The target was a HEPN domain-containing protein from a Chthoniobacterales bacterium.

Target sequence: MKGNRDAARAWLAKGESDLAAAHLCINADIALDAAWFHCQQAVEKFLKAWLVARETQFPFVHDLGKLVSLCAGSDTHFERLRPEALALTPFAVQVRYSAEFWPTGSDANLALQAAKTIQQVVKERWPVS

Starting nanobody sequence: QVQLVESGGGLVQAGGSLRLSCTASGYDSKASIFAWYRQAPGKERELVAAIYGSSLTSYADSVKGRFTISRDNTKNTVSLQMDSLKPEDTAVYYCNAIGYDKDTGRFGQFWGQGTQVTVSS

Folding the sequences together gives this model.
Amino acid sequence: MKGNRDAARAWLAKGESDLAAAHLCINADIALDAAWFHCQQAVEKFLKAWLVARETQFPFVHDLGKLVSLCAGSDTHFERLRPEALALTPFAVQVRYSAEFWPTGSDANLALQAAKTIQQVVKERWPVS
Amino acid sequence: QVQLVESGGGLVQAGGSLRLSCTASGYDSKASIFAWYRQAPGKERELVAAIYGSSLTSYADSVKGRFTISRDNTKNTVSLQMDSLKPEDTAVYYCNAIGYDKDTGRFGQFWGQGTQVTVSS
């Protein structure tokens, strides 16, 4: 429990670092493709942090919808996050391999909003000791 | 009041082609993602193709090189060109949209009613 709680907090902190990077890029209106990627990475880390804190094993994947399903298996409040997770999922893989992906400021702001919504639920539903 | 209406399904022989179309109404033209899913009898619904923005696409491995997703933002329409069809492609195909609702501050997921595609051997 204590070791898992420390690992979960490390995941959460890394996700918050990603979100901070996304916020800075969006505010400066630069590197919006990287900002989008950071939003996806933040959400992946938030959901994994929650699963680690619950001692739940999860696959090595970037599939945010699958991660939401795993969380929802233990806490049904996560079921409502599926649209936010799906809004980020197709672009996680494509951003890594597509020279053609250039999100607008509006696209990046929507990604940030989706990531903030998921962050809020993960923190509100954080497992207690 | 979002409504997704699919068309273009039908019966086709193996090796043939079909073009599915889906029009979103009651929705701002700025859906974040359009996608096509399919569900064969006794199987789980699976993602077939997705398009974000004007040109960024993703495909299931089983359809790569045979299917092409495209969108026309002026008509809020997404299409799926399906070439070299196989009996394994037989399924109900569903249009899917994901977009942001500024009134609730939340994203929503919307589904069409589905259109049958049957590929005879």

All structures and binding changes described here were predicted computationally, not observed in experiments.

The first candidate made the replacements R106N, F107E and G108H in the binder's CDR3. R106 had formed a salt bridge with target E84 and a hydrogen bond to the R80 backbone. Binder F107 had packed against target P83, E84, A87, L110 and A114, its backbone hydrogen-bonding to E84, while G108 grazed P83. Predicted binding was reduced relative to the starting design, which remained the baseline. No reliable pose emerged, but a glutamate facing E84 and nonpolar residues was plausibly unfavorable.

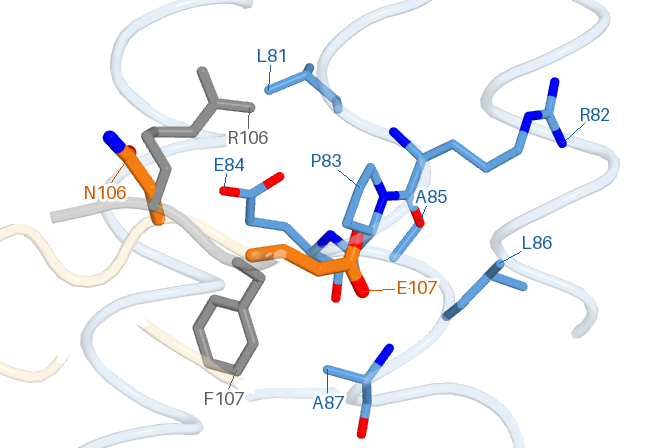
F107E and R106N overlaid on the baseline pose near target P83, E84 and A87, with old side chains gray, new ones orange and target residues blue. Each close-up shows one of several predicted models, with close polar atoms joined by dashes; the description keeps to bonds found in a majority of the models.

Next came L56Y and F107K. In CDR2, L56 had rested on target F91, Q94 and F101, while binder F107 covered the helical patch around A87 and L110. The pair reduced predicted binding and left the pose uncertain. Burying lysine's charge on that patch may have been costly.

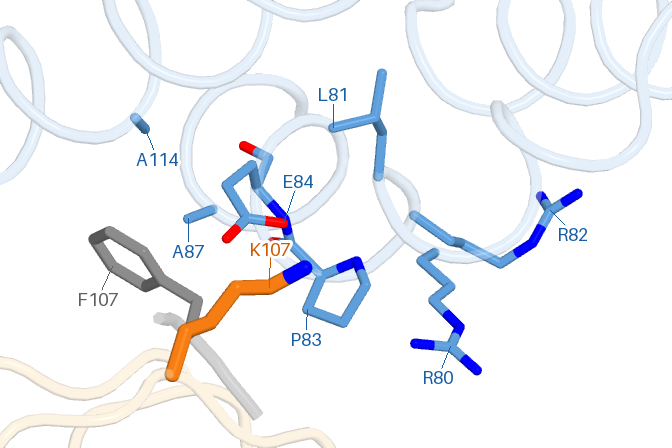
F107K overlaid on the baseline pose near target P83, E84 and A87.

Y52F was paired with I98D. Binder Y52 had packed against target F91 and D107, hydrogen-bonding to the latter, and I98 had touched target L86 and A87. Predicted binding was reduced, with no dependable pose. Either losing the hydroxyl or putting a carboxylate against nonpolar side chains could have been responsible.

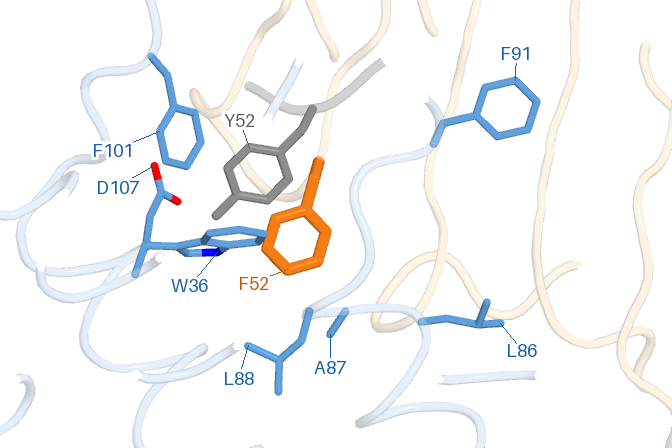
Y52F near target W36, F91 and D107.

I98L and Q109L altered CDR3 where I98 had met target L86 and A87, and Q109 had brushed target R82, P83 and L86. This candidate showed reduced predicted binding and could not be placed reliably. Isoleucine's branching may have mattered, though its effect was not isolated.

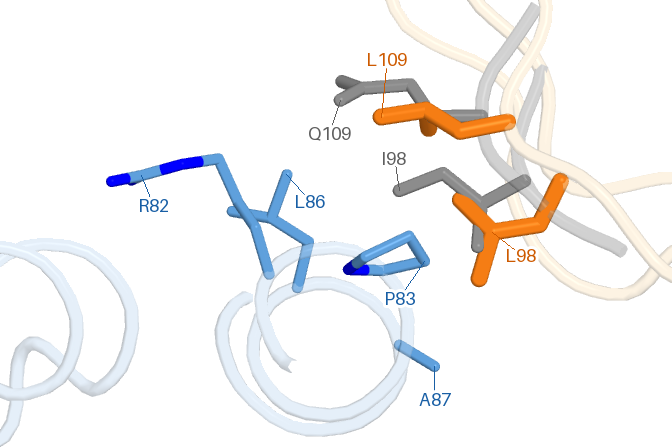
I98L and Q109L overlaid on the baseline pose near target P83, L86 and A87.

L56R and F107L replaced the leucine lying on target F91, Q94 and F101 and the ring lying between target P83 and L110. Predicted binding was reduced. With the pose unresolved, one possible cause was arginine's charge on a largely aromatic surface.

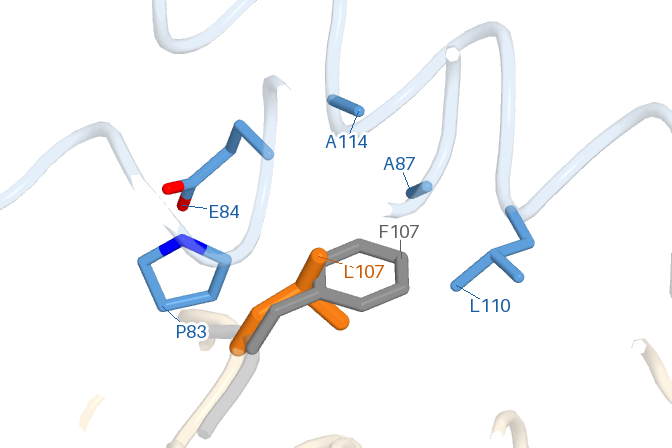
F107L near target P83, E84 and L110.

The following candidate carried T57G and R106S. The backbone of binder T57 had hydrogen-bonded to target Q94, and R106 had engaged target R80 and E84. The result was reduced predicted binding, without a trustworthy pose. Glycine may have loosened CDR2, and serine could not supply a salt bridge.

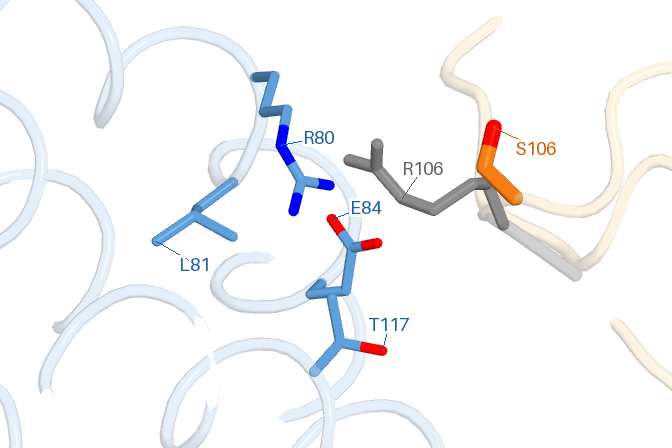
R106S near target R80 and E84.

S58D and F107W changed a serine that had skimmed target Q94 and the phenylalanine on the target's A87 and L110 patch. Together they reduced predicted binding. The new contacts were uncertain, leaving added charge and added bulk as possible explanations.

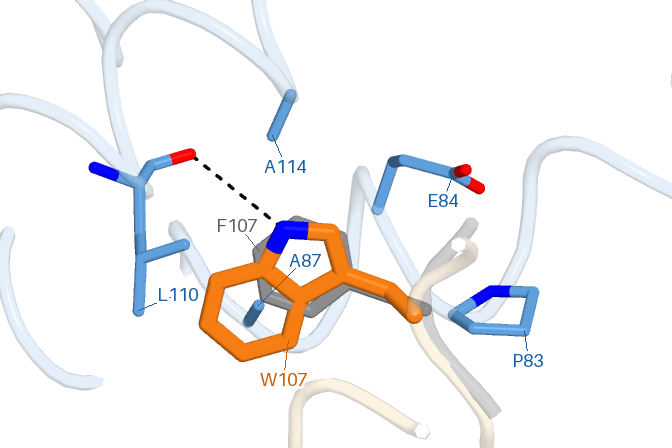
F107W near target A87, L110 and A114.

Y52L and L56N both lay in CDR2, where Y52 had contacted target F91 and D107, and L56 had contacted target F91, Q94 and F101. Predicted binding was greatly improved, and this candidate became the baseline. L52 nestled among target W36, F91, F101 and D107, while N56 touched F101 and hydrogen-bonded to the target's W102 backbone. Leucine probably fitted the aromatic cluster, and asparagine's amide suited the loop backbone, though neither was tested alone. Elsewhere, binder S32 reached target L110, and binder L47 and A50 reached target P90. These gains apparently outweighed losing the salt bridge and hydrogen bond of R106 and the backbone hydrogen bond of F107.

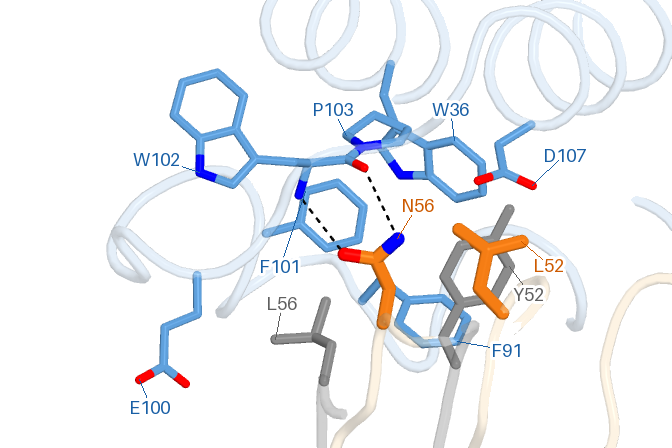
Y52L and L56N near target W36, F91, F101 and W102.

N56V, I98F and F107V followed. N56 had held the target loop at F101 and W102, I98 had met target L86 and A87, and F107 had lain on target E84, L110, Q113 and A114. Predicted binding was essentially unchanged, and the baseline was kept. The binder shifted, however: V56 now met target E84, L110, Q113 and A114, F98 met target F101, P103 and D107, and V107 met F101. A different arrangement seemingly compensated, so this said little about how these side chains suited their former sites.

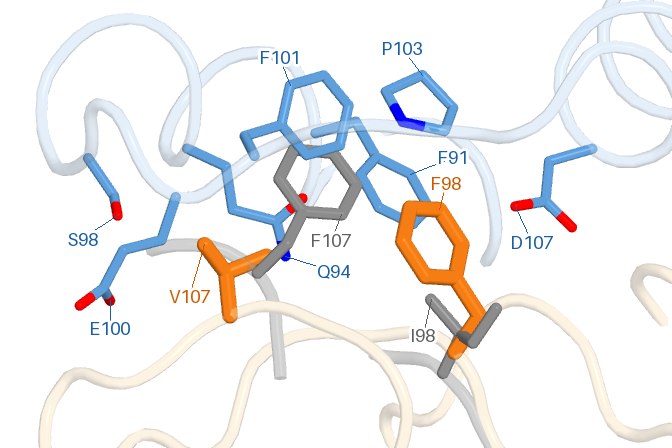
F107V and I98F near target F101, P103 and D107, with the old binder overlaid on the new pose.

Another candidate combined I33W, F107S and Q109V. In CDR1, I33 had packed against target A87, F91 and L110, while F107 covered the target surface around L110 and Q109 touched target P83. Predicted binding was sharply reduced, and no credible pose remained. Tryptophan may have crowded the center of the interface while serine removed nonpolar contact beside it.

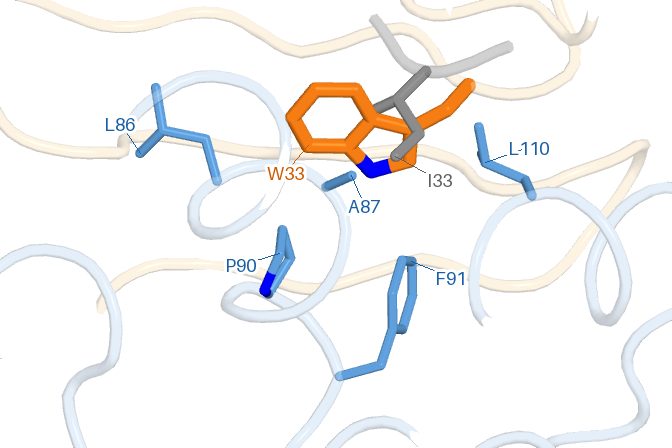
I33W near target A87, F91 and L110.

A50W and R106Y replaced an alanine lying on target P90 and F91 and an arginine now close to the like-charged target R80. They reduced predicted binding. W50 kept the alanine's partners, Y106 leaned on R80, and binder F107 regained its backbone hydrogen bond to target E84. However, binder I33 lost target F91, and binder S58 lost its packing on target Q94 and a hydrogen bond to the P90 backbone. The bulky tryptophan probably displaced its neighbors.

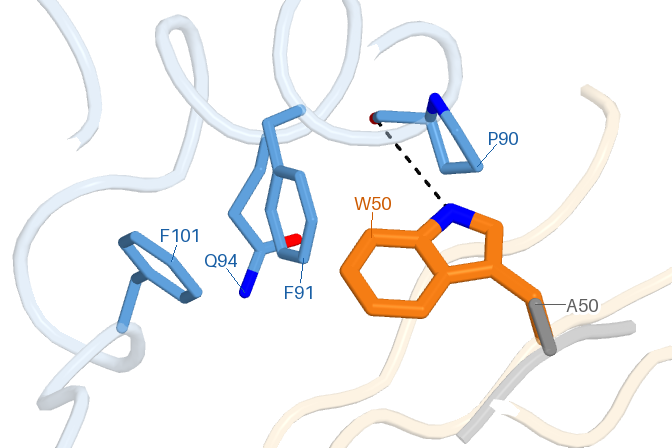
A50W near target P90 and F91.

Y59F, Y100Q and F107Y were tried together. Y59 had grazed target Q94, Y100 had rested on target Q113, and F107 had touched target E84, L110, Q113 and A114. Predicted binding was reduced. F59 remained marginal, and Q100 only brushed Q113. Y107 hydrogen-bonded to the target's L110 backbone but no longer packed against Q113, suggesting that the new bond did not repay the disturbed fit.

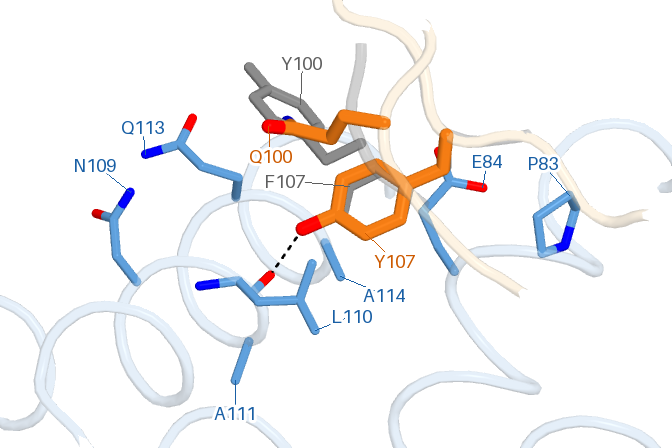
F107Y and Y100Q near target L110, Q113 and A114.

Then came S32K, F107L and Q109D. S32 had touched target L110, F107 had spanned target E84, L110, Q113 and A114, and Q109 had met target P83. Predicted binding improved, and all three entered the baseline. K32 stayed on L110, L107 packed against target P83, E84 and L110, and D109 reached both P83 and L86, although binder Y100 lost its packing on Q113. A closer fit along the target helix bearing P83 may have helped. F107L had earlier accompanied reduced predicted binding, a reminder that a grouped result cannot be assigned to each member.

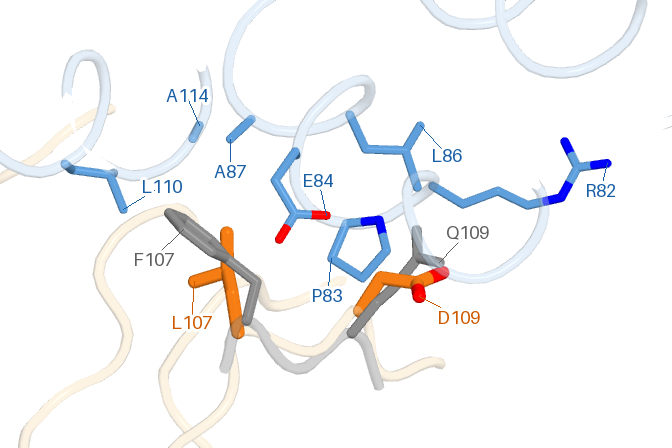
F107L and Q109D near target P83, E84, L86 and L110.

N56L and L107Y changed the asparagine at target F101 and W102 and the leucine on target P83, E84 and L110. This greatly reduced predicted binding. L56 packed against target F101, W102 and P103 but lacked the backbone hydrogen bond. Y107 contacted target E84, A87, L110 and A114 and bonded to the L110 backbone. Meanwhile, binder I33 lost target L110 and binder L52 lost target F101. The missing loop bond and loosened central packing were likely causes.

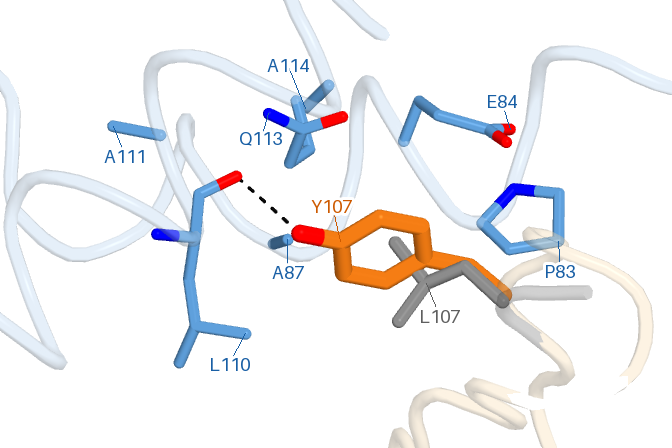
L107Y near target E84, A87, L110 and A114.

K32Q, I51V and S58N came next. K32 had touched target L110, and I51 had skimmed target F91. Binder S58 had packed against target F91 and Q94, hydrogen-bonding to Q94 and the P90 backbone. Predicted binding was reduced. The new residues kept the same contacts, which therefore did not explain the result.

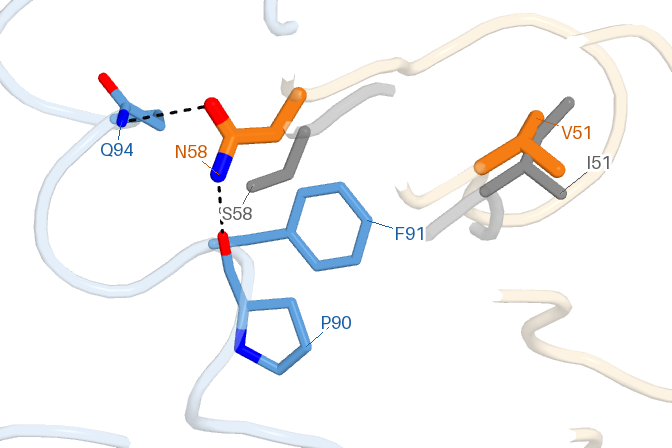
S58N and I51V near target P90, F91 and Q94.

N56I and R106W replaced the asparagine bonded to the target's W102 backbone and the arginine near target R80. Predicted binding was strongly reduced, and the pose was uncertain. Isoleucine's side chain could not make the asparagine's hydrogen bond, a plausible cost, though tryptophan's bulk may have contributed.

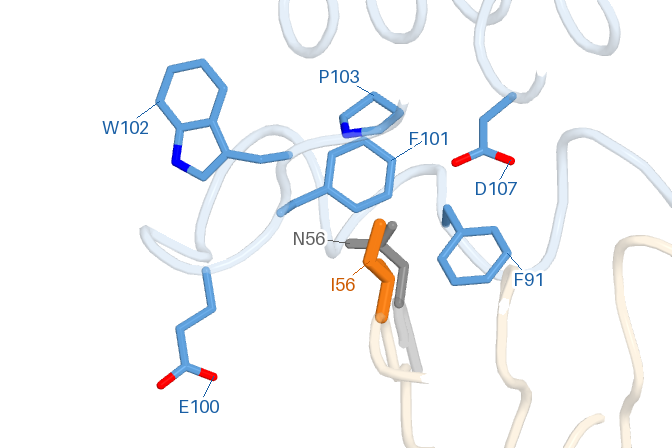
N56I near target F101, W102 and P103.

L52W was combined with D109L. L52 had sat among target W36, F91, F101 and D107, and D109 against target P83 and L86. The candidate had greatly reduced predicted binding and no reliable placement. Tryptophan was possibly too large for the space leucine occupied.

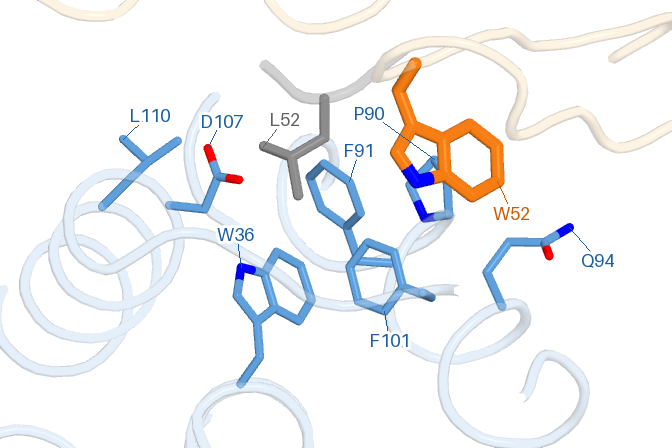
L52W near target W36, F91, F101 and D107.

G53S and D101N altered a CDR2 glycine that had grazed target D107 and a CDR3 aspartate with no consistent target contact. Predicted binding was improved, making this the baseline. S53 still only brushed D107 and N101 made no lasting contact, but binder S54 gained a hydrogen bond to D107. Serine at 53 may have steadied the loop, or removing a negative charge may have helped indirectly.

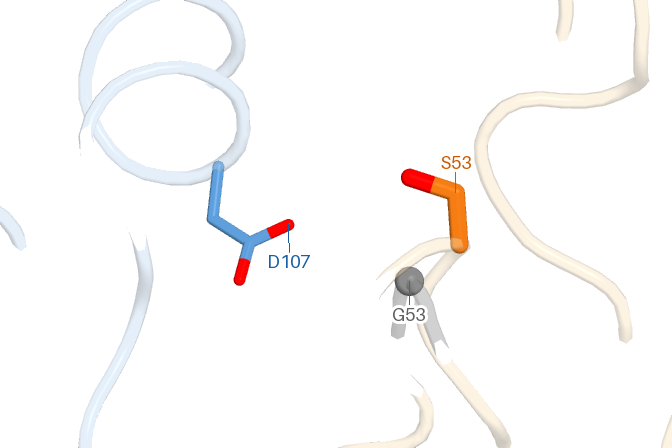
G53S near target D107.

This last candidate was the best overall, carrying S32K, Y52L, G53S, L56N, D101N, F107L and Q109D. Its predicted binding was greatly improved over the start, and its interface was modelled with confidence.

Final nanobody sequence: QVQLVESGGGLVQAGGSLRLSCTASGYDSKAKIFAWYRQAPGKERELVAAILSSSNTSYADSVKGRFTISRDNTKNTVSLQMDSLKPEDTAVYYCNAIGYNKDTGRLGDFWGQGTQVTVSS

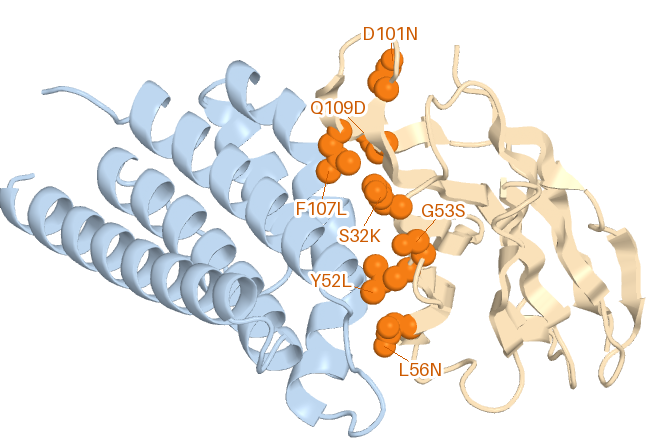
The final complex, with the target pale blue, the binder pale orange and side chains that differ from the start as orange spheres.

Overall, the predictions favored compact nonpolar side chains at the center of the interface: binder L52 among target W36, F91 and F101, I33 on target A87, F91 and L110, L47 and A50 on target P90, and I98 on target L86 and A87. Around these, they favored small polar CDR2 residues able to hydrogen-bond, with N56 reaching the target's W102 backbone, S54 its D107 and S58 its P90 backbone. Binder L107 and D109 along the target's P83 helix, with K32 on target L110, were favored as a group, while the salt bridge from binder R106 proved dispensable.

The predictions disfavored candidates with tryptophan at binder positions 33, 50, 52, 106 or 107, aspartate at 98, or a charged residue or tyrosine at 107. Exchanging N56 for a nonpolar residue accompanied large predicted losses unless the pose shifted. Because every candidate combined replacements, these patterns were inferences rather than isolated effects.